# Side-chain swaps in a minibinder against a Marinobacter DUF4426 protein

The starting design is a 90-residue, three-helix minibinder set against a DUF4426 domain-containing protein from Marinobacter. All structures and binding outcomes here are computed, not measured.

Target sequence: MNRYMARLQLVLALCAALLLGSGAARAGQFEQFGDYQVHYSIFPSSFLSAEVASRYDIVRSQSIGIVNVSILRLGEQGRLEPVSGQVEGQVVNDIQQRRILGFRRISEGDAVYYIAQFPFSEGELLTFELQANAPGAPGNMPVRVAQTLMND

Starting binder sequence: HNHDSEDDEDILAMIFQLIMIRDMLKRILKRMKSSGDGKESSLAKSILEKPLDILEDIAKEMEEDGDEDLKQPIEMIKKLIEILKKILKQ

Here is the predicted structure of the unmutated complex.
């Protein structure tokens, strides 16, 4: 296993505990469904280095964004464990144009995540309507998030 | 210069994790600036000293590794360290 990932997960857990302990029930970048969590990140593809984008066959552009989804389950000893499943969704812009998100699954080692790319304009407000499923989950796990994308 | 195949398996996953940590730290910092003082600030500082130590250790280990695929993760971690230091100075 990646010797850095477990330590990063500890950092993430401590940050999340601070946000939850302050009465902010929403921890930002995930939603809880029973023992399952659906984590998501949305950012411009230009954020990735050329080497990383090439390695994973990701188109890198200031007008193309990435949505990443991971399905985690609370496992033994309180650890969050990745699970395989299904992720579908669409992105909707300010003028109600809809685009189906073509998620592909990336599975390397113990990591499982789903990525899709979509076009965006600088500063455009986009609404993501996502659904995740996994064996043992309590049905469909819907996520709806609105986010403005900006290149750095 | 060849990649360490074990580290290469999780590079993208690591980047996703670092993005999530960044967003959480930014929210924590924003709350501390709007709050101003009090026990909430002291608690956050006591809890966040360990994340700072962990990230500093990871960055050092990655630089000693010398793997080119770790270049972006290292840069991201250094930015997280800067945010944490701002939080700890509040």

Binder helix 1 supplies most of the interface. It touches the target's N-terminal helix, a sheet face bearing Phe43, Tyr113 and Ile115, and a helix-and-loop stretch from Phe47 to Ile58. Binder helix 2 also runs along the N-terminal helix, while helix 3 reaches target Phe47, Ser49 and Arg55. Each variant is built on the running best, initially this design, and compared with it.

## I21P

Binder Ile21, in helix 1, packs against target Leu8, Val11 and Leu12. With I21P, the predicted affinity for the target falls sharply. The variant cannot be placed on the target with confidence, so its contacts are unknown. Proline lacks a backbone amide hydrogen and probably disrupts the main binding helix.

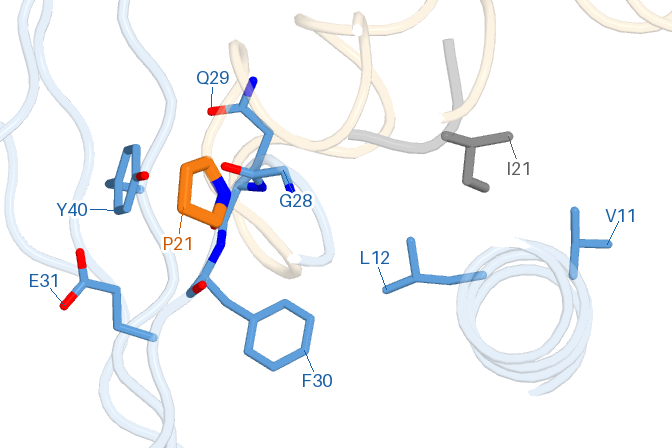
I21P laid onto the earlier pose near target Val11 and Leu12, with the old side chain gray, the new one orange and target residues blue. Here and below, any dashes link polar atoms that lie close in one sampled model; the text counts only contacts that most of the models share.

## A13V

Binder Ala13, in helix 1, touches only target Tyr113. With A13V introduced, the predicted affinity rises. Valine keeps that contact and adds target Met5, Ile106, Ser107 and Glu108, probably filling space that alanine leaves between the N-terminal helix and the sheet. Binder Gln17 also gains a hydrogen bond to target Gln9. A13V is carried forward.

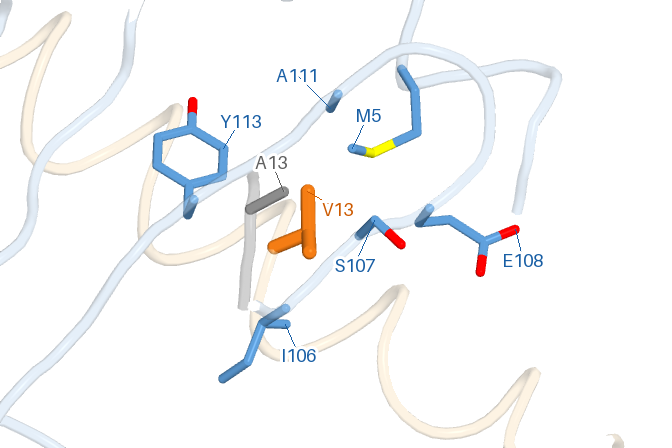
A13V beside target Met5, Ile106, Glu108 and Tyr113.

## F16H

Binder Phe16, in helix 1, rests on target Phe43, Asn68, Ile106, Tyr113 and Ile115. The F16H variant is predicted to be a far worse binder than the running best. The pose shifts, and histidine keeps only Phe43 from that set while hydrogen-bonding to target Ser41. A polar ring seems poorly suited to this largely hydrophobic patch.

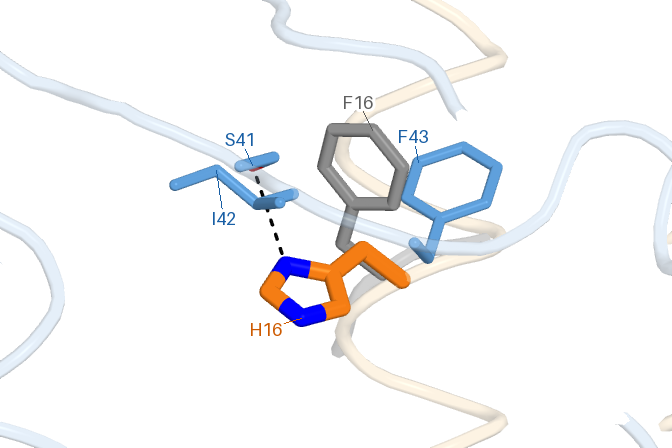
F16H near target Ser41 and Phe43, with the old binder laid onto the new pose.

## I28W

Binder Ile28, late in helix 1, contacts target Cys15, Leu18 and Leu19. The I28W variant's predicted affinity is essentially maintained. Tryptophan keeps both leucines and trades Cys15 for target Ser22. This edge of the interface apparently has room for bulk without rewarding it, and Ile28 stays.

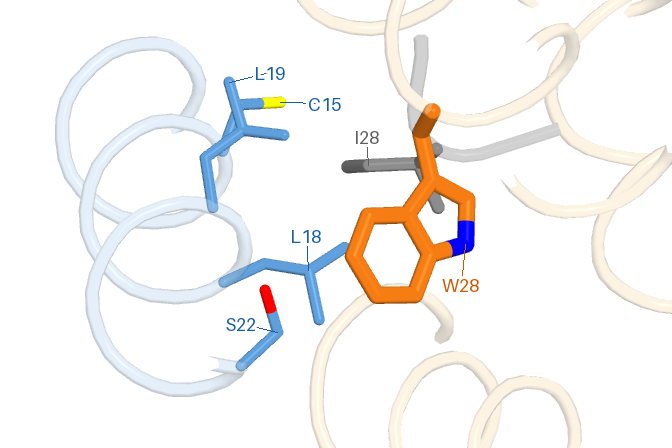
I28W beside target Cys15, Leu18, Leu19 and Ser22.

## L12F

Binder Leu12, in helix 1, sits against target Tyr56, Ile58 and Ile106. With L12F, the computed affinity falls steeply. Phenylalanine retains these partners and adds target Val52 and Ile115, so its own contacts do not explain the drop. The rigid ring may crowd the site, since binder Met14 loses target Met5 and binder Met20 loses target Tyr40.

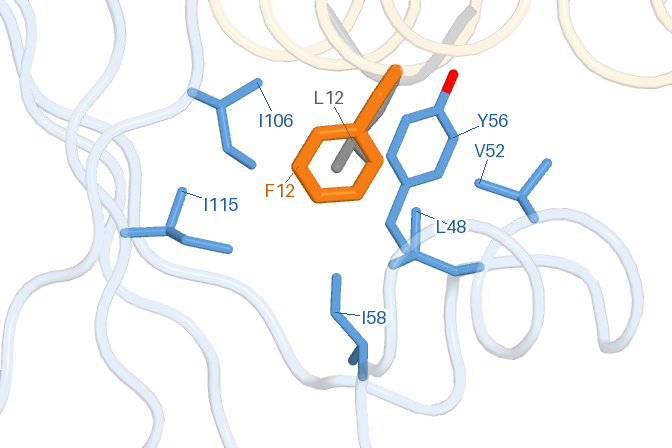
L12F among target Val52, Tyr56, Ile58, Ile106 and Ile115.

## L18Y

Binder Leu18, in helix 1, packs against target Leu8. With L18Y introduced, the predicted affinity falls. Tyrosine leaves Leu8 for target Phe47, and the salt bridge between binder Asp69 and target Arg55 disappears. The larger side chain probably cannot occupy leucine's place and disturbs the surrounding fit.

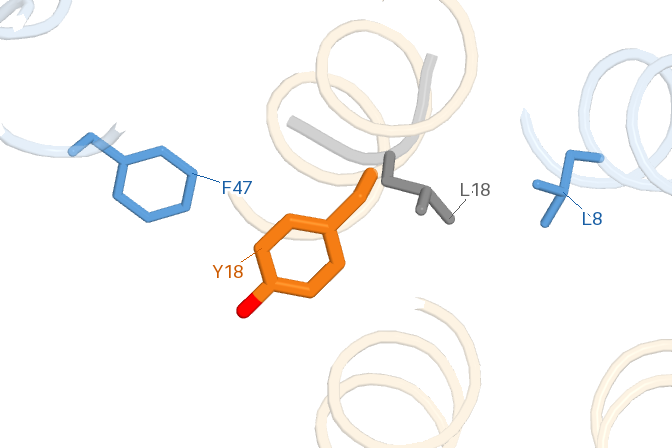
L18Y with target Leu8 and Phe47.

## M24W

Binder Met24, in helix 1, lies along target Leu12, Cys15, Ala16 and Leu19. The M24W variant is predicted to bind more weakly than the running best. Tryptophan reaches target Gln29 and Phe30 but gives up target Leu12, and binder Arg27 loses target Leu19. Flexible methionine likely follows this helical surface better than a broad ring does.

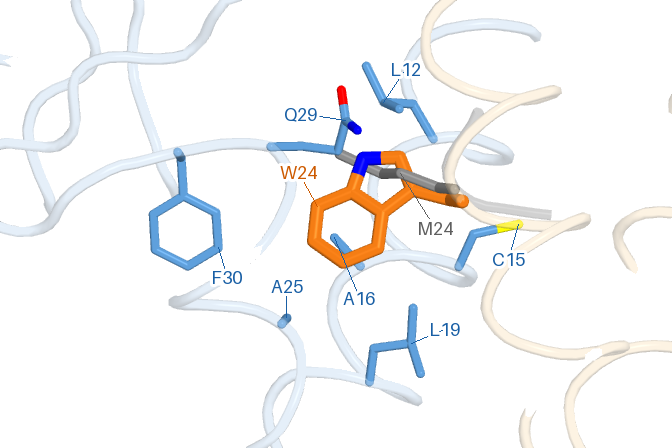
M24W near target Leu12, Cys15, Leu19, Gln29 and Phe30.

## E9R

Binder Glu9, early in helix 1, touches target Tyr56. The E9R variant's predicted affinity decreases. Arginine touches the same tyrosine, so the contacts offer no explanation, though the reversed charge may be less suitable here.

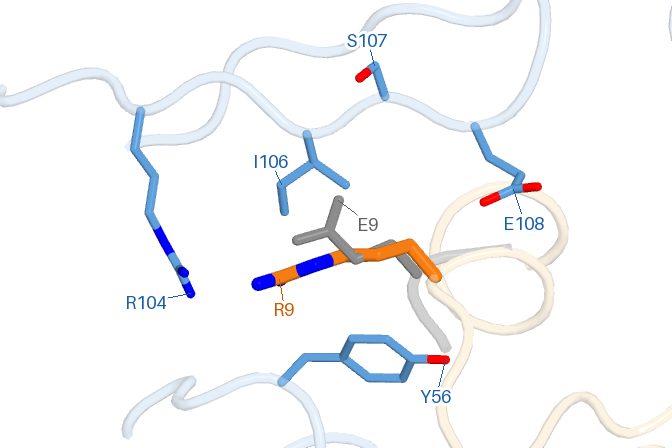
E9R near target Tyr56, Arg104 and Ile106.

## F16L

Binder Phe16 still covers the sheet patch formed by target Phe43, Asn68, Ile106, Tyr113 and Ile115. With F16L, the predicted affinity rises. Leucine keeps all of these except Ile106. Taken with F16H, this suggests that the site needs a hydrophobic side chain but no ring, and that the smaller leucine fits more easily. F16L joins A13V in the running best.

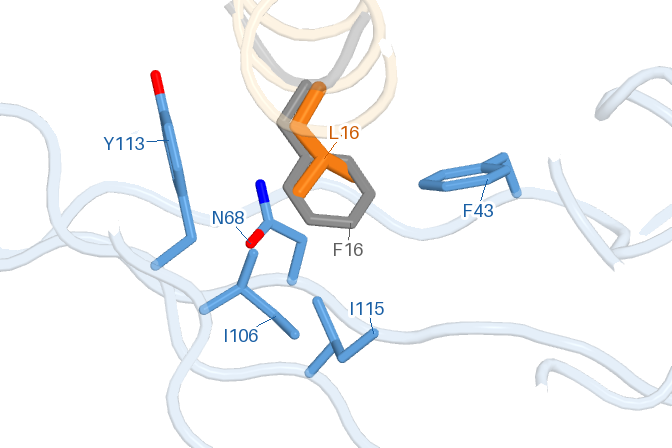
F16L against target Phe43, Asn68, Tyr113 and Ile115.

## D10N

Binder Asp10, in helix 1, touches target Met1 and lies close to the like-charged target Glu108. With D10N introduced, the modelled affinity holds about steady. Asparagine removes the charge pairing, stays against Glu108 and exchanges Met1 for target Tyr56. Any repulsion here seems to cost little, and Asp10 is retained.

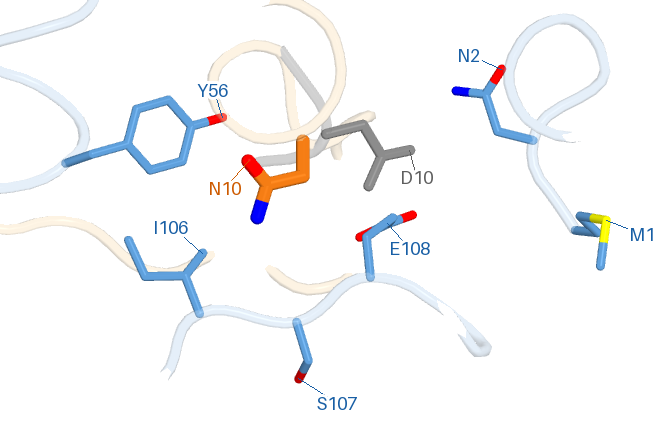
D10N near target Met1, Tyr56 and Glu108.

## M20F

Binder Met20, in helix 1, contacts target Leu12, His39, Tyr40, Asn68, Ser70 and Tyr113. The M20F variant is predicted to be about as good a binder as the running best. Phenylalanine keeps every partner and adds target Ser41. Either nonpolar side chain appears to cover this surface adequately, and Met20 remains.

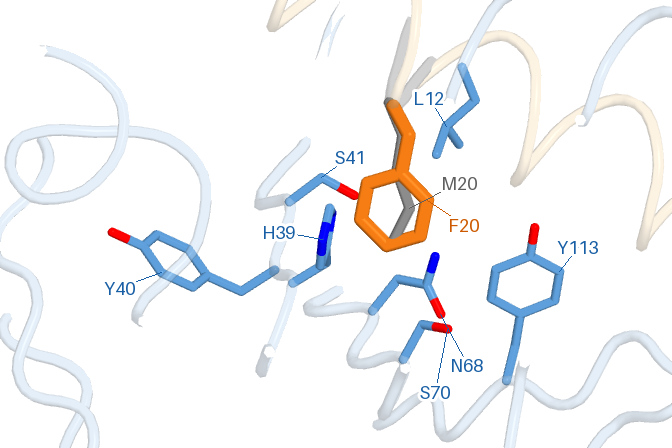
M20F among target His39, Tyr40, Ser41, Asn68 and Tyr113.

## D69N

Binder Asp69, in helix 3, forms a salt bridge with target Arg55 but also sits near target Glu51. The D69N variant's predicted affinity is roughly maintained. Asparagine hydrogen-bonds to Arg55 instead. Relief from the nearby acid may offset the lost salt bridge, and the swap is not adopted.

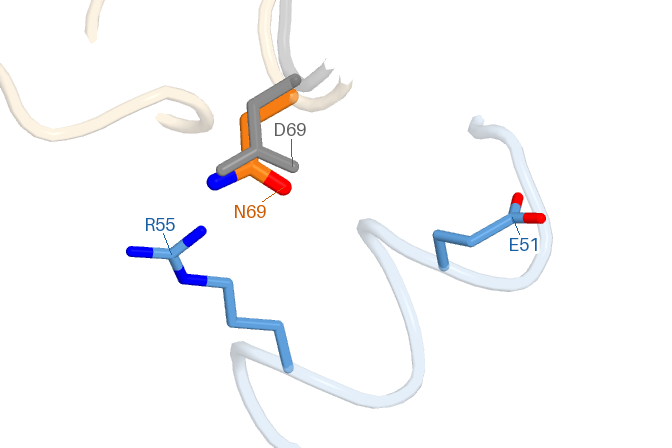
D69N with target Glu51 and Arg55.

## I19Y

Binder Ile19, in helix 1, packs against target Phe43 and Phe47. With I19Y, the predicted affinity stays about where it was. Tyrosine keeps both rings and hydrogen-bonds to the Phe47 backbone, but binder Met76 loses its contact with that residue. Gain and loss may cancel, and Ile19 is kept.

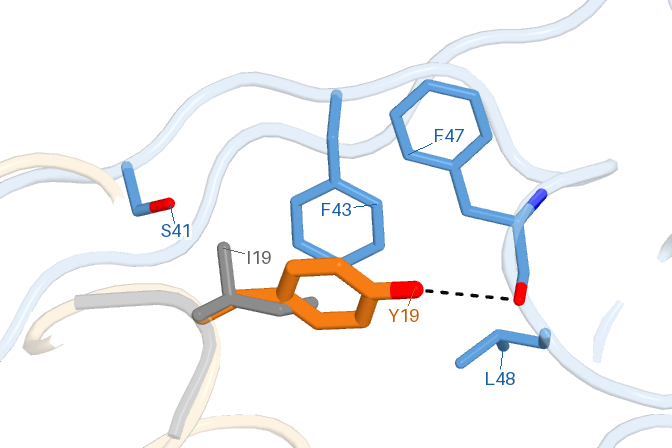
I19Y beside target Phe43 and Phe47.

## Q17K

Binder Gln17, in helix 1, touches target Leu8 and hydrogen-bonds to target Gln9. With Q17K introduced, the computed affinity rises. Lysine preserves both interactions and adds target Met5. No salt bridge appears, so the benefit may come from its long carbon chain lying against the target helix while its tip still donates a hydrogen bond. Q17K is carried forward.

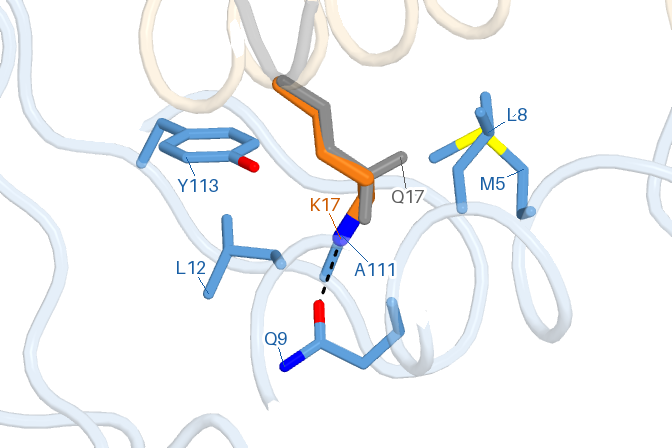
Q17K alongside target Met5, Leu8 and Gln9.

## K50E

Binder Lys50, in helix 2, only grazes target Leu10. The K50E variant is predicted to bind about as well as the running best. Glutamate brushes target Leu10 and Leu14. With so little contact and no charged partner, the sign of the charge probably matters little, and Lys50 stays.

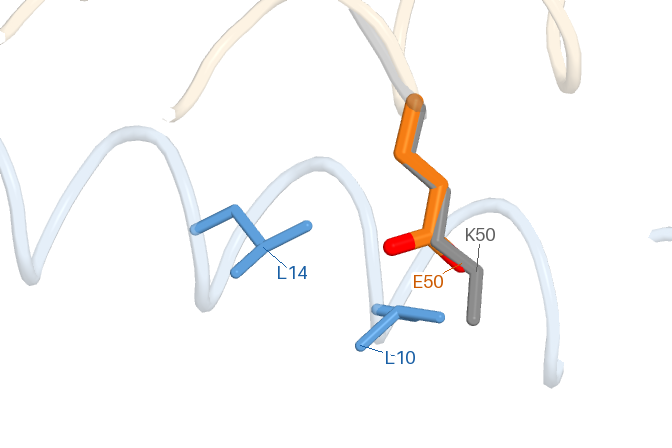
K50E near target Leu10 and Leu14.

## I54N

Binder Ile54, in helix 2, packs against target Arg7, Leu10 and Val11. The I54N variant's predicted affinity decreases. Asparagine keeps only a glancing contact with Leu10. The short polar side chain likely leaves this nonpolar stretch of the target helix poorly covered.

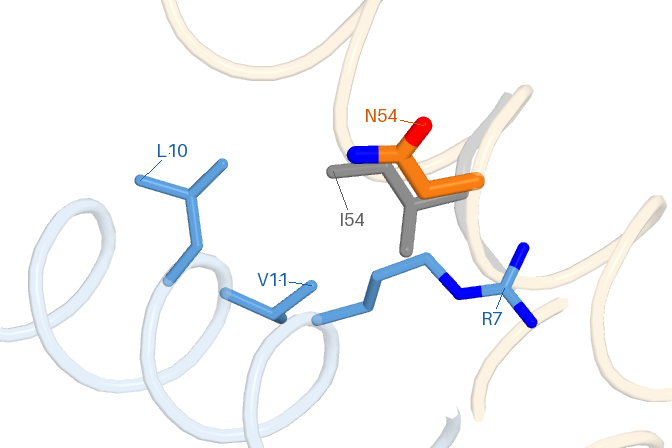
I54N beside target Arg7, Leu10 and Val11.

## The final design

The best design overall is A13V/F16L/Q17K, with all three swaps in helix 1. It has a confidently modelled interface and is predicted to bind far better than the starting design.

Final binder sequence: HNHDSEDDEDILVMILKLIMIRDMLKRILKRMKSSGDGKESSLAKSILEKPLDILEDIAKEMEEDGDEDLKQPIEMIKKLIEILKKILKQ

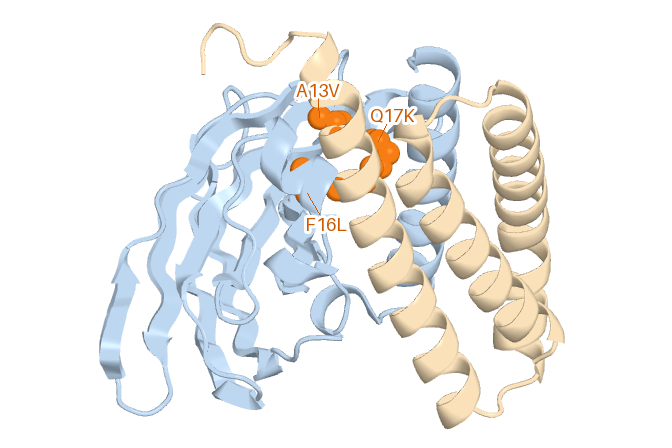
The final complex, with the target pale blue, the binder pale orange and the side chains that differ from the start as orange spheres.

## What the target wants from a binder

The predictions favor an unbroken helix 1 carrying medium-sized hydrophobic side chains. Binder Leu12, Val13 and Leu16 cover the surface around target Tyr56, Ile106, Tyr113 and Phe43. Binder Leu18, Ile21 and Met24 hold the target's N-terminal helix, supported by Ile54 from helix 2. At binder position 17, they favor lysine, which combines packing with a hydrogen bond to target Gln9.

They disfavor proline at binder position 21, the polar histidine at 16 and asparagine at 54, arginine at 9, and the aromatic replacements tried at 12, 18 and 24. Aromatic side chains are tolerated at 19, 20 and 28, as are the charge changes at 10, 50 and 69, but none brings a clear predicted gain. Overall, the predictions favor modest adjustments of fit in the middle of helix 1 over large rings, even where a ring touches more of the target.